# Designing a nanobody against a bacterial cytoplasmic protein

An aspartate on a helix of the target, a bacterial cytoplasmic protein, makes backbone hydrogen bonds with four consecutive residues in the starting nanobody's second binding loop, CDR2. Nothing here is measured: structures and outcomes alike are computed.

Target sequence: MFKDKTVAAEISALMLEIGAKLDNSVSLVQKSCDESELNTYRSAVGEIMGRMLIDIMNPIYKQHSELKPEQLS

Starting nanobody: EVQLLESGGGEVQPGGSLRLSCAASGFTSGIDIMSWYRQAPGKQREWVSTIGHFGGTDYAESVKGRFTISRDNAKNTLYLQMSSLRAEDTAVYYCAKTVFDLPGGTVSQRTYWGQGTLVTVKP

The predicted pose of the binder on its target:
């Protein structure tokens, strides 16, 4: 995805930023809400993160493998 | 078969430091969230810290600034660096891992727990 490495790098950085914010939102719910609300929310976030990884990030890294961060190995 | 195994607990003086490890084995690759919890004698288990798949971290207010969560995905290991330890940090510390089935089917999540490692901060 994205022939232009600069575009690929900018979108990859955006996806990582969104992913970290989604991680932090799960933590907010974990500390502020009951287990039932956490399980429901965390499941929804898990689906969102999975779609980001499979449909956007992995196609970028397949074409620009040098952009893939170590934390996603 | 999946397993979480905590280590690194022990006795320490007030103000001391310890590093806990949680080795994960038998898990398939995928999205996950990992956490530390603790349980002091006679108390309910409490959340300590979480690190998400994309590296977002958060901490309970009681440990913020003193504890650092990290992970090494190549070694499938979660860490908790504890500094400035206090008597109230005495507890059994548990590792937890929440895994998700990825898109392609119904999304489901499951949380796995380790057996715990004891941290004792001497009075």
């Amino acid at each position: 995805m994205f022939k232009d490495k600069t575009v690929a790098a900018e979108i990859s950085a955006l996806m990582l930023e969104i992913g970290a914010k989604l991680d932090n939102s799960v933590s907010l719910v974990q500390k502020s809400c009951d287990e039932s609300e956490l399980n429901t929310y965390r499941s929804a976030v898990g689906e969102i993160m999975g779609r980001m990884l499979i449909d956007i990030m992995n196609p970028i890294y397949k074409q620009h493998s040098e952009l893939k961060p170590e934390q996603l190995s | 078969e999946v397993q979480l195994l905590e280590s690194g607990g022990g006795e320490v003086q007030p103000g001391g430091s310890l590093r806990l490890s949680c080795a994960a084995s038998g898990f398939t690759s995928g999205i996950d969230i990992m956490s530390w919890y603790r349980q002091a004698p006679g108390k309910q288990r409490e959340w300590v810290s979480t690190i998400g798949h994309f590296g977002g971290t958060d901490y309970a207010e009681s440990v913020k600034g003193r504890f650092t969560i990290s992970r090494d995905n190549a070694k499938n290991t979660l860490y908790l660096q504890m500094s400035s330890l206090r008597a109230e940090d005495t507890a059994v510390y548990y590792c937890a891992k929440t895994v998700f089935d990825l898109p392609g089917g119904t999304v489901s999540q499951r949380t796995y727990w380790g057996q715990g490692t004891l941290v004792t901060v001497k009075p």

Numbering is sequential along each chain, not by an antibody scheme. All substitutions are made in the nanobody, on the current lead, which is initially the starting design.

## 1. Position 54

CDR2's Phe54 rests against target Gly19, Asp23, Met49, Met57 and Leu72. What does changing phenylalanine 54 to lysine do?

The variant greatly underperforms in silico. No reliable pose emerges, probably because a charged side chain suits this largely hydrophobic pocket poorly.

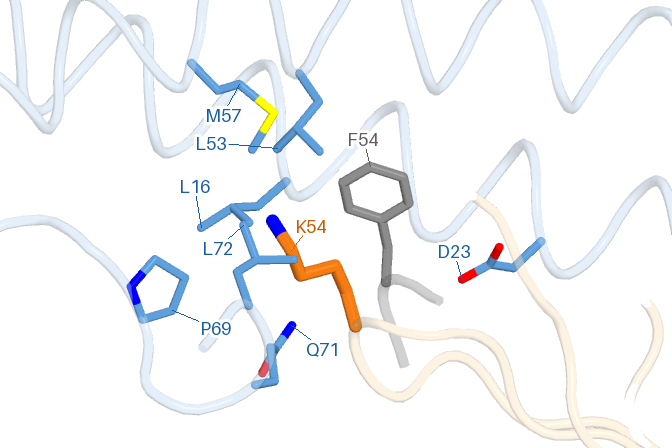
Phenylalanine 54 (gray) to lysine (orange), overlaid on the earlier pose, with target residues including Leu16, Met57 and Leu72 in blue. Here and below, any dashes link polar atoms that lie close in one sampled model; the text counts only contacts that most of the models share.

## 2. Position 109

CDR3's Gln109 hydrogen-bonds to target Arg42 and the Asn39 backbone. How does glutamine 109 to methionine fare?

It is expected to reduce affinity. The binding mode becomes uncertain, plausibly because methionine cannot replace the amide's hydrogen bonds.

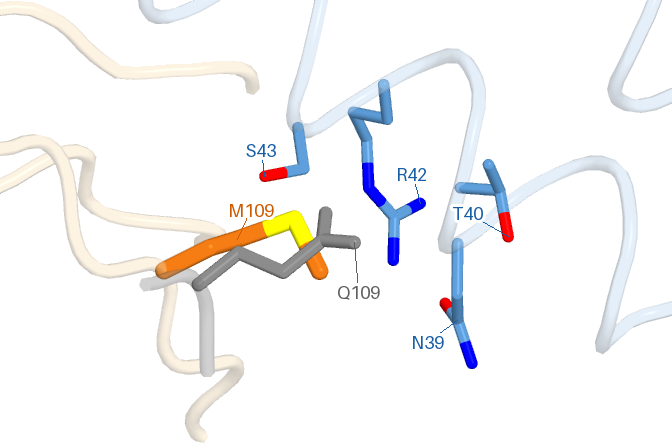
Glutamine 109 to methionine, beside target Asn39, Arg42 and Ser43.

## 3. Position 109

Gln109 also lies against target Arg42 and Ser43. What about glutamine 109 to tryptophan?

This underperforms in silico, with no dependable pose. Extra bulk seems a poor substitute for the amide.

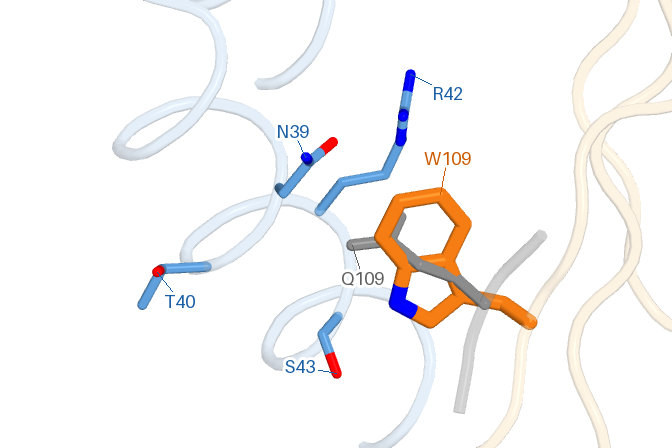
Glutamine 109 to tryptophan, beside target Asn39, Arg42 and Ser43.

## 4. Position 53

CDR2's His53 makes a backbone hydrogen bond to target Asp23. What follows from histidine 53 to phenylalanine?

The variant outperforms the starting design in silico and becomes the current lead. Phe53 keeps the bond and reaches target Leu53 and Leu72, which likely favor its nonpolar ring.

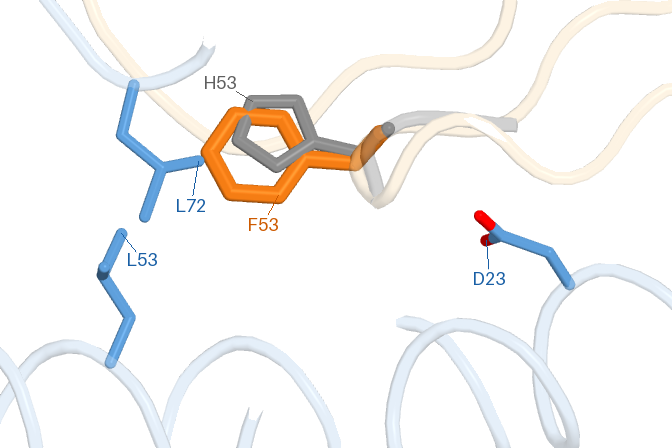
Histidine 53 to phenylalanine, with target Asp23, Leu53 and Leu72.

## 5. Positions 31 and 107

CDR1's Ile31 touches target Met49, Gly50 and Leu53, while CDR3's Val107 touches target Glu47. How do isoleucine 31 to histidine and valine 107 to arginine fare together?

They are expected to reduce affinity sharply. Arg107 forms a salt bridge with Glu47, and His31 hydrogen-bonds to the target's Gly46 backbone but leaves Gly50 and Leu53. Lost hydrophobic packing may outweigh the polar gains, though neither substitution is tested alone.

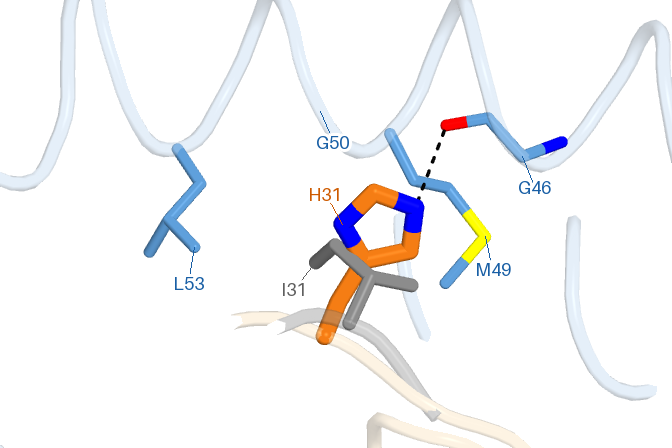
Isoleucine 31 to histidine, with target Gly46, Met49, Gly50 and Leu53.

## 6. Position 56

CDR2's Gly56 makes a backbone hydrogen bond to target Asp23. What does glycine 56 to arginine do?

On this lead, it underperforms badly in silico. No convincing pose is found, so contacts cannot explain why.

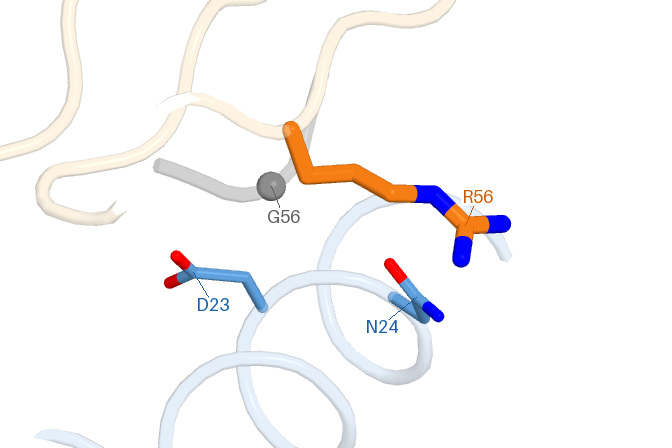
Glycine 56 to arginine, near target Asp23 and Asn24.

## 7. Positions 54 and 109

Phe54 now sits among target Leu16, Met49 and Met57, and Gln109 bonds to target Asn39 and Arg42. What happens with phenylalanine 54 to glutamine plus glutamine 109 to tyrosine?

A large reduction in affinity is expected, and the pose is unresolved. Both the pocket packing and the amide's bonds may suffer, in unknown proportion.

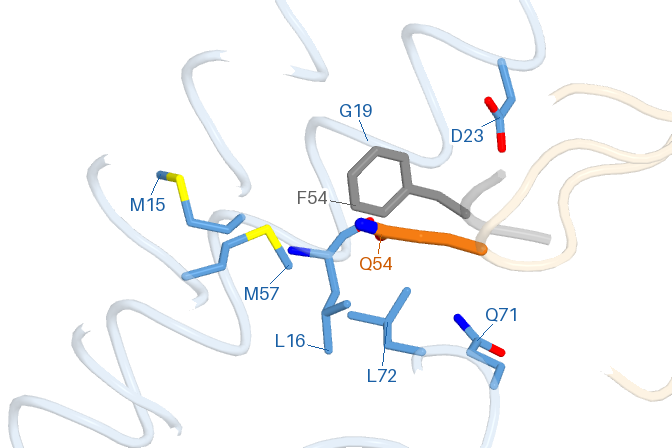
Phenylalanine 54 to glutamine, overlaid on the earlier pose, among target Leu16, Met57 and Leu72.

## 8. Position 110

CDR3's Arg110 has no lasting target contact. How does arginine 110 to glutamate compare?

Predicted affinity is essentially unchanged, and the current lead stays. Glutamate makes no lasting contact either, which probably explains why reversing the charge matters little.

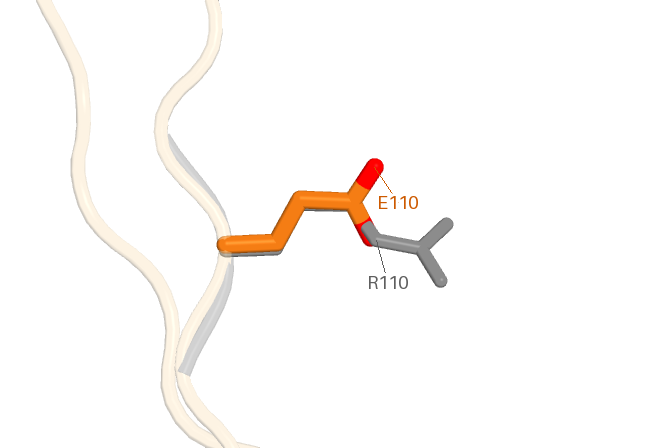
Arginine 110 to glutamate, with no target residue close enough to draw.

## 9. Position 56

Gly56 meets target Asp23 through its backbone alone. What comes of glycine 56 to tyrosine?

The variant underperforms in silico. Tyr56 keeps that bond, lies against target Asp23, Asn24 and Ser27, and hydrogen-bonds to Asn24. These added contacts do not explain the decline.

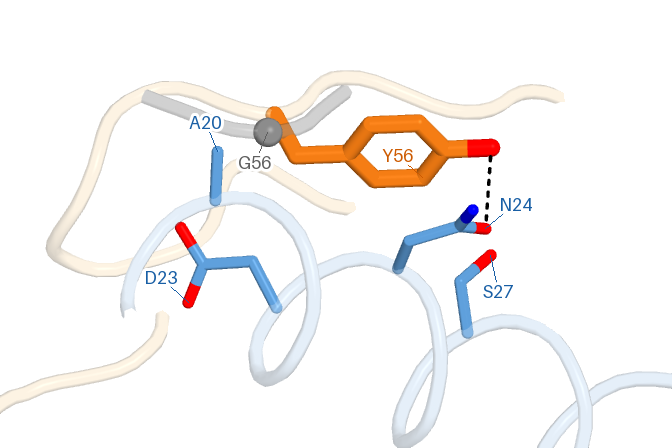
Glycine 56 to tyrosine, with target Ala20, Asp23, Asn24 and Ser27.

## 10. Positions 54 and 102

Phe54 occupies its pocket, and CDR3's Leu102 touches target Gly50 and Ile54. What about phenylalanine 54 to histidine with leucine 102 to threonine?

The pair is expected to reduce affinity greatly, and yields no trustworthy pose. Making two hydrophobic contacts more polar is a likely cause.

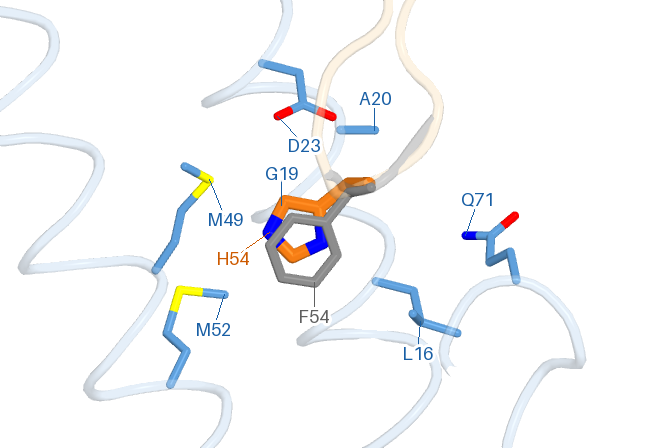
Phenylalanine 54 to histidine, overlaid on the earlier pose, near target Leu16, Asp23 and Met49.

## 11. Positions 56 and 58

Gly56 bonds to target Asp23, and CDR2's Asp58 forms a salt bridge with target Lys31. How do glycine 56 to leucine and aspartate 58 to asparagine fare?

Together they underperform in silico. Leu56 touches target Ala20 and Asp23 without the backbone bond, while Asn58 touches only target Ser27. The nanobody's Phe53 also leaves its two leucine partners. Any of these losses could contribute.

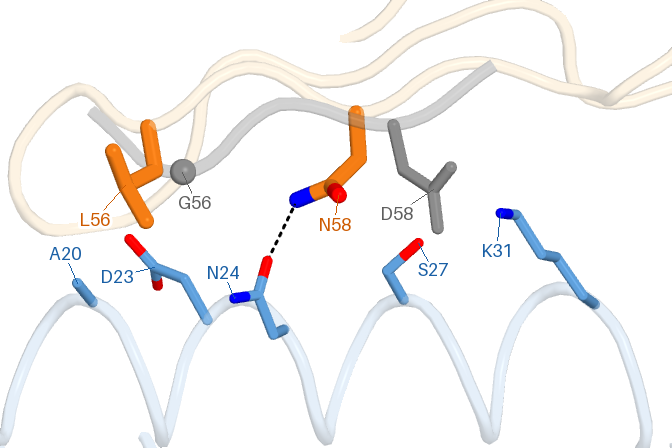
Glycine 56 to leucine and aspartate 58 to asparagine, with target Ala20, Asp23, Ser27 and Lys31.

## 12. Position 54

Phe54 contacts target Leu16, Met49 and Met57. What does phenylalanine 54 to histidine do alone?

It underperforms severely in silico, with no settled pose, so this substitution suffices for a large loss even with Leu102 intact. The pocket apparently needs more than a flat ring, and histidine may be too small or polar.

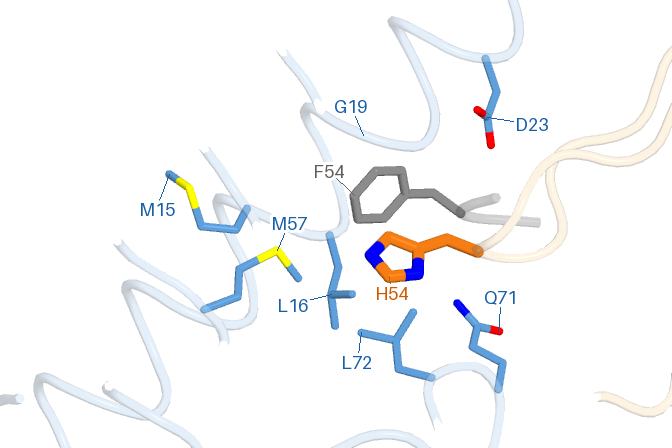
Phenylalanine 54 to histidine, overlaid on the earlier pose, among target Leu16, Met57 and Leu72.

## 13. Position 53

Phe53 leans on target Leu53 and Leu72. What is the effect of phenylalanine 53 to leucine?

Reduced affinity is expected. The new leucine keeps the backbone bond to target Asp23 but touches target Met49 instead of the two leucines, and the nanobody's Gly55 loses its Asp23 bond. The larger nonpolar ring seems to fit better.

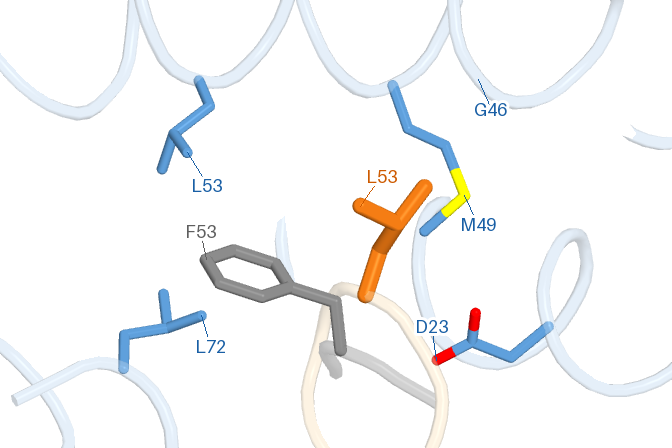
Phenylalanine 53 to leucine, with target Asp23, Met49, Leu53 and Leu72.

## 14. Positions 98 and 100

In CDR3, Thr98 touches target Arg42, and Phe100 covers target Arg42, Ser43 and Gly46. What follows from threonine 98 to glutamate plus phenylalanine 100 to valine?

The current lead outperforms this variant in silico. Glu98 gains a salt bridge with Arg42, but Val100 reaches only Gly46, and the nanobody's Gln109 loses both hydrogen bonds. Those losses may outweigh the bridge.

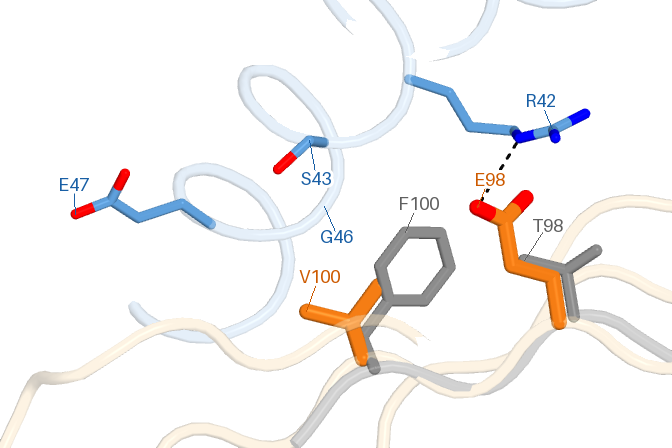
Threonine 98 to glutamate and phenylalanine 100 to valine, with target Arg42, Ser43 and Gly46.

## 15. Positions 103 and 108

In the current lead, neither Pro103 nor Ser108 of CDR3 contacts the target consistently. What do proline 103 to glycine and serine 108 to glycine do?

They are expected to enhance affinity, and both carry forward. Neither glycine makes a lasting contact, but Gln109 gains a hydrogen bond to the target's Ser43 backbone. A more flexible loop may settle better, though the credit cannot be divided.

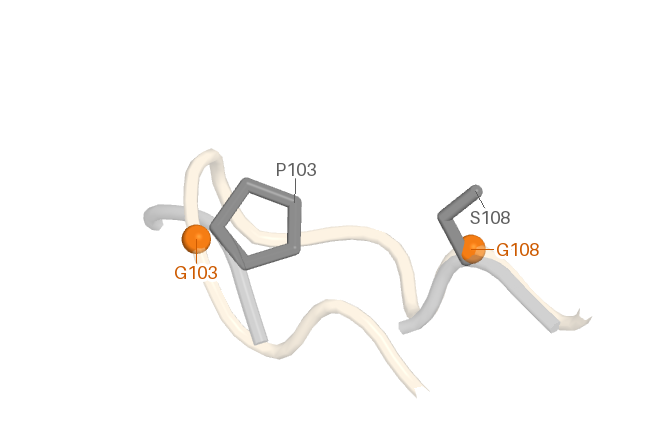
Proline 103 to glycine and serine 108 to glycine, with no target residue close enough to draw.

## 16. Position 58

Asp58 touches target Ser27 and pairs with target Lys31. How does aspartate 58 to tyrosine fare?

It underperforms by a wide margin in silico. Tyr58 lies against target Asp23 and Ser27, the salt bridge disappears, and the nanobody's Gly55 and Gly56 lose their Asp23 bonds. The bulky, neutral ring probably disturbs the loop.

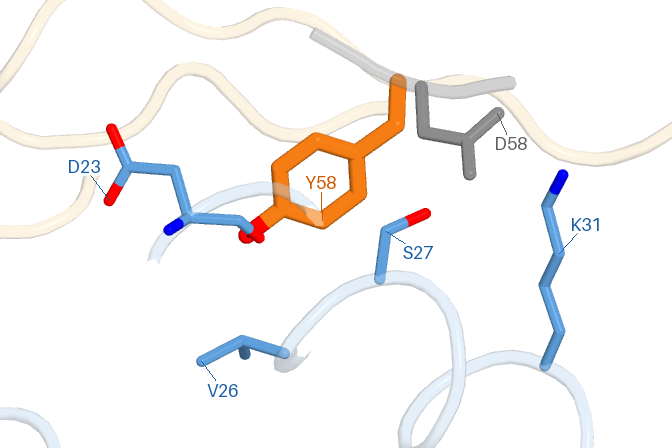
Aspartate 58 to tyrosine, with target Asp23, Ser27 and Lys31.

## 17. Position 56

Gly56 still bonds to target Asp23. What does glycine 56 to arginine do on the current lead?

This time it outperforms in silico and is kept. Arg56 preserves the backbone bond and rests against target Ala20, Asp23 and Asn24, without a salt bridge. Only the two CDR3 glycines distinguish this variant from variant 6, so the benefit seems to depend on them, though the contacts do not show how.

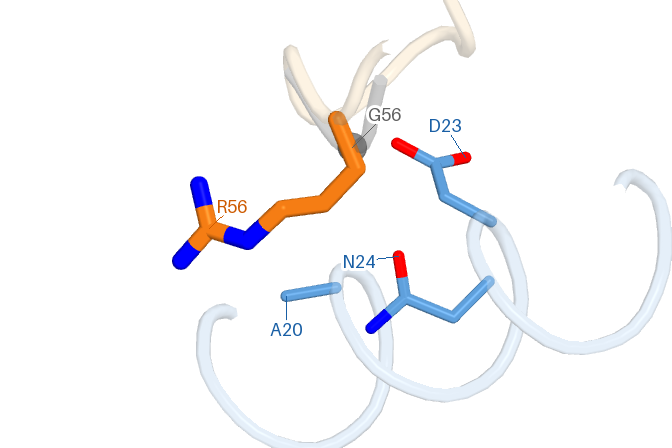
Glycine 56 to arginine, with target Ala20, Asp23 and Asn24.

## 18. Position 59

CDR2's Tyr59 only grazes target Lys31. What comes of tyrosine 59 to tryptophan?

Enhanced affinity is expected, and the variant becomes the current lead. Trp59 is just as peripheral, but the nanobody's Lys64 no longer sits near Lys31, so the gain may come indirectly from less repulsion.

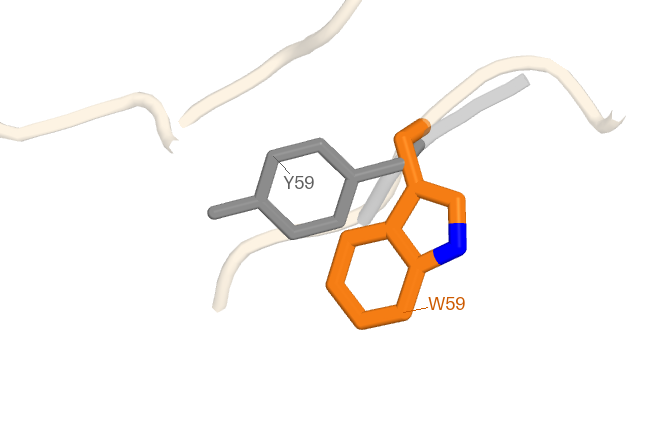
Tyrosine 59 to tryptophan, with no target residue close enough to draw.

## What this target wants from a binder

The best design is variant 18, which carries Phe53, Arg56, Trp59, Gly103 and Gly108. It far outperforms the starting design in silico, with a confidently predicted interface.

Final nanobody: EVQLLESGGGEVQPGGSLRLSCAASGFTSGIDIMSWYRQAPGKQREWVSTIGFFGRTDWAESVKGRFTISRDNAKNTLYLQMSSLRAEDTAVYYCAKTVFDLGGGTVGQRTYWGQGTLVTVKP

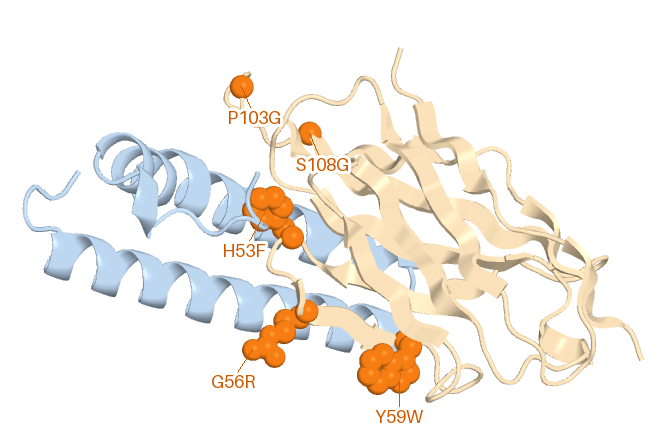
The final complex, with the target pale blue, the nanobody pale orange and substituted side chains as orange spheres.

The predictions favor a CDR2 whose backbone holds target Asp23 from positions 53 to 56. They favor phenylalanine at 53, against target Leu53 and Leu72, and at 54, against target Leu16, Met49 and Met57. Position 58 does best with aspartate facing target Lys31, and position 109 with glutamine bonding to target Asn39, Arg42 and Ser43. The nanobody's hydrophobic Ile31, Phe100 and Leu102 look worth keeping, though each is changed only in a pair.

Tryptophan at 59 and the glycine pair at 103 and 108 appear to help indirectly, and arginine at 56 is favored only with those glycines present. The predictions argue against polar or charged side chains at 54, tyrosine at 56 or 58, methionine or tryptophan at 109, and new salt bridges gained at the expense of existing packing or hydrogen bonds.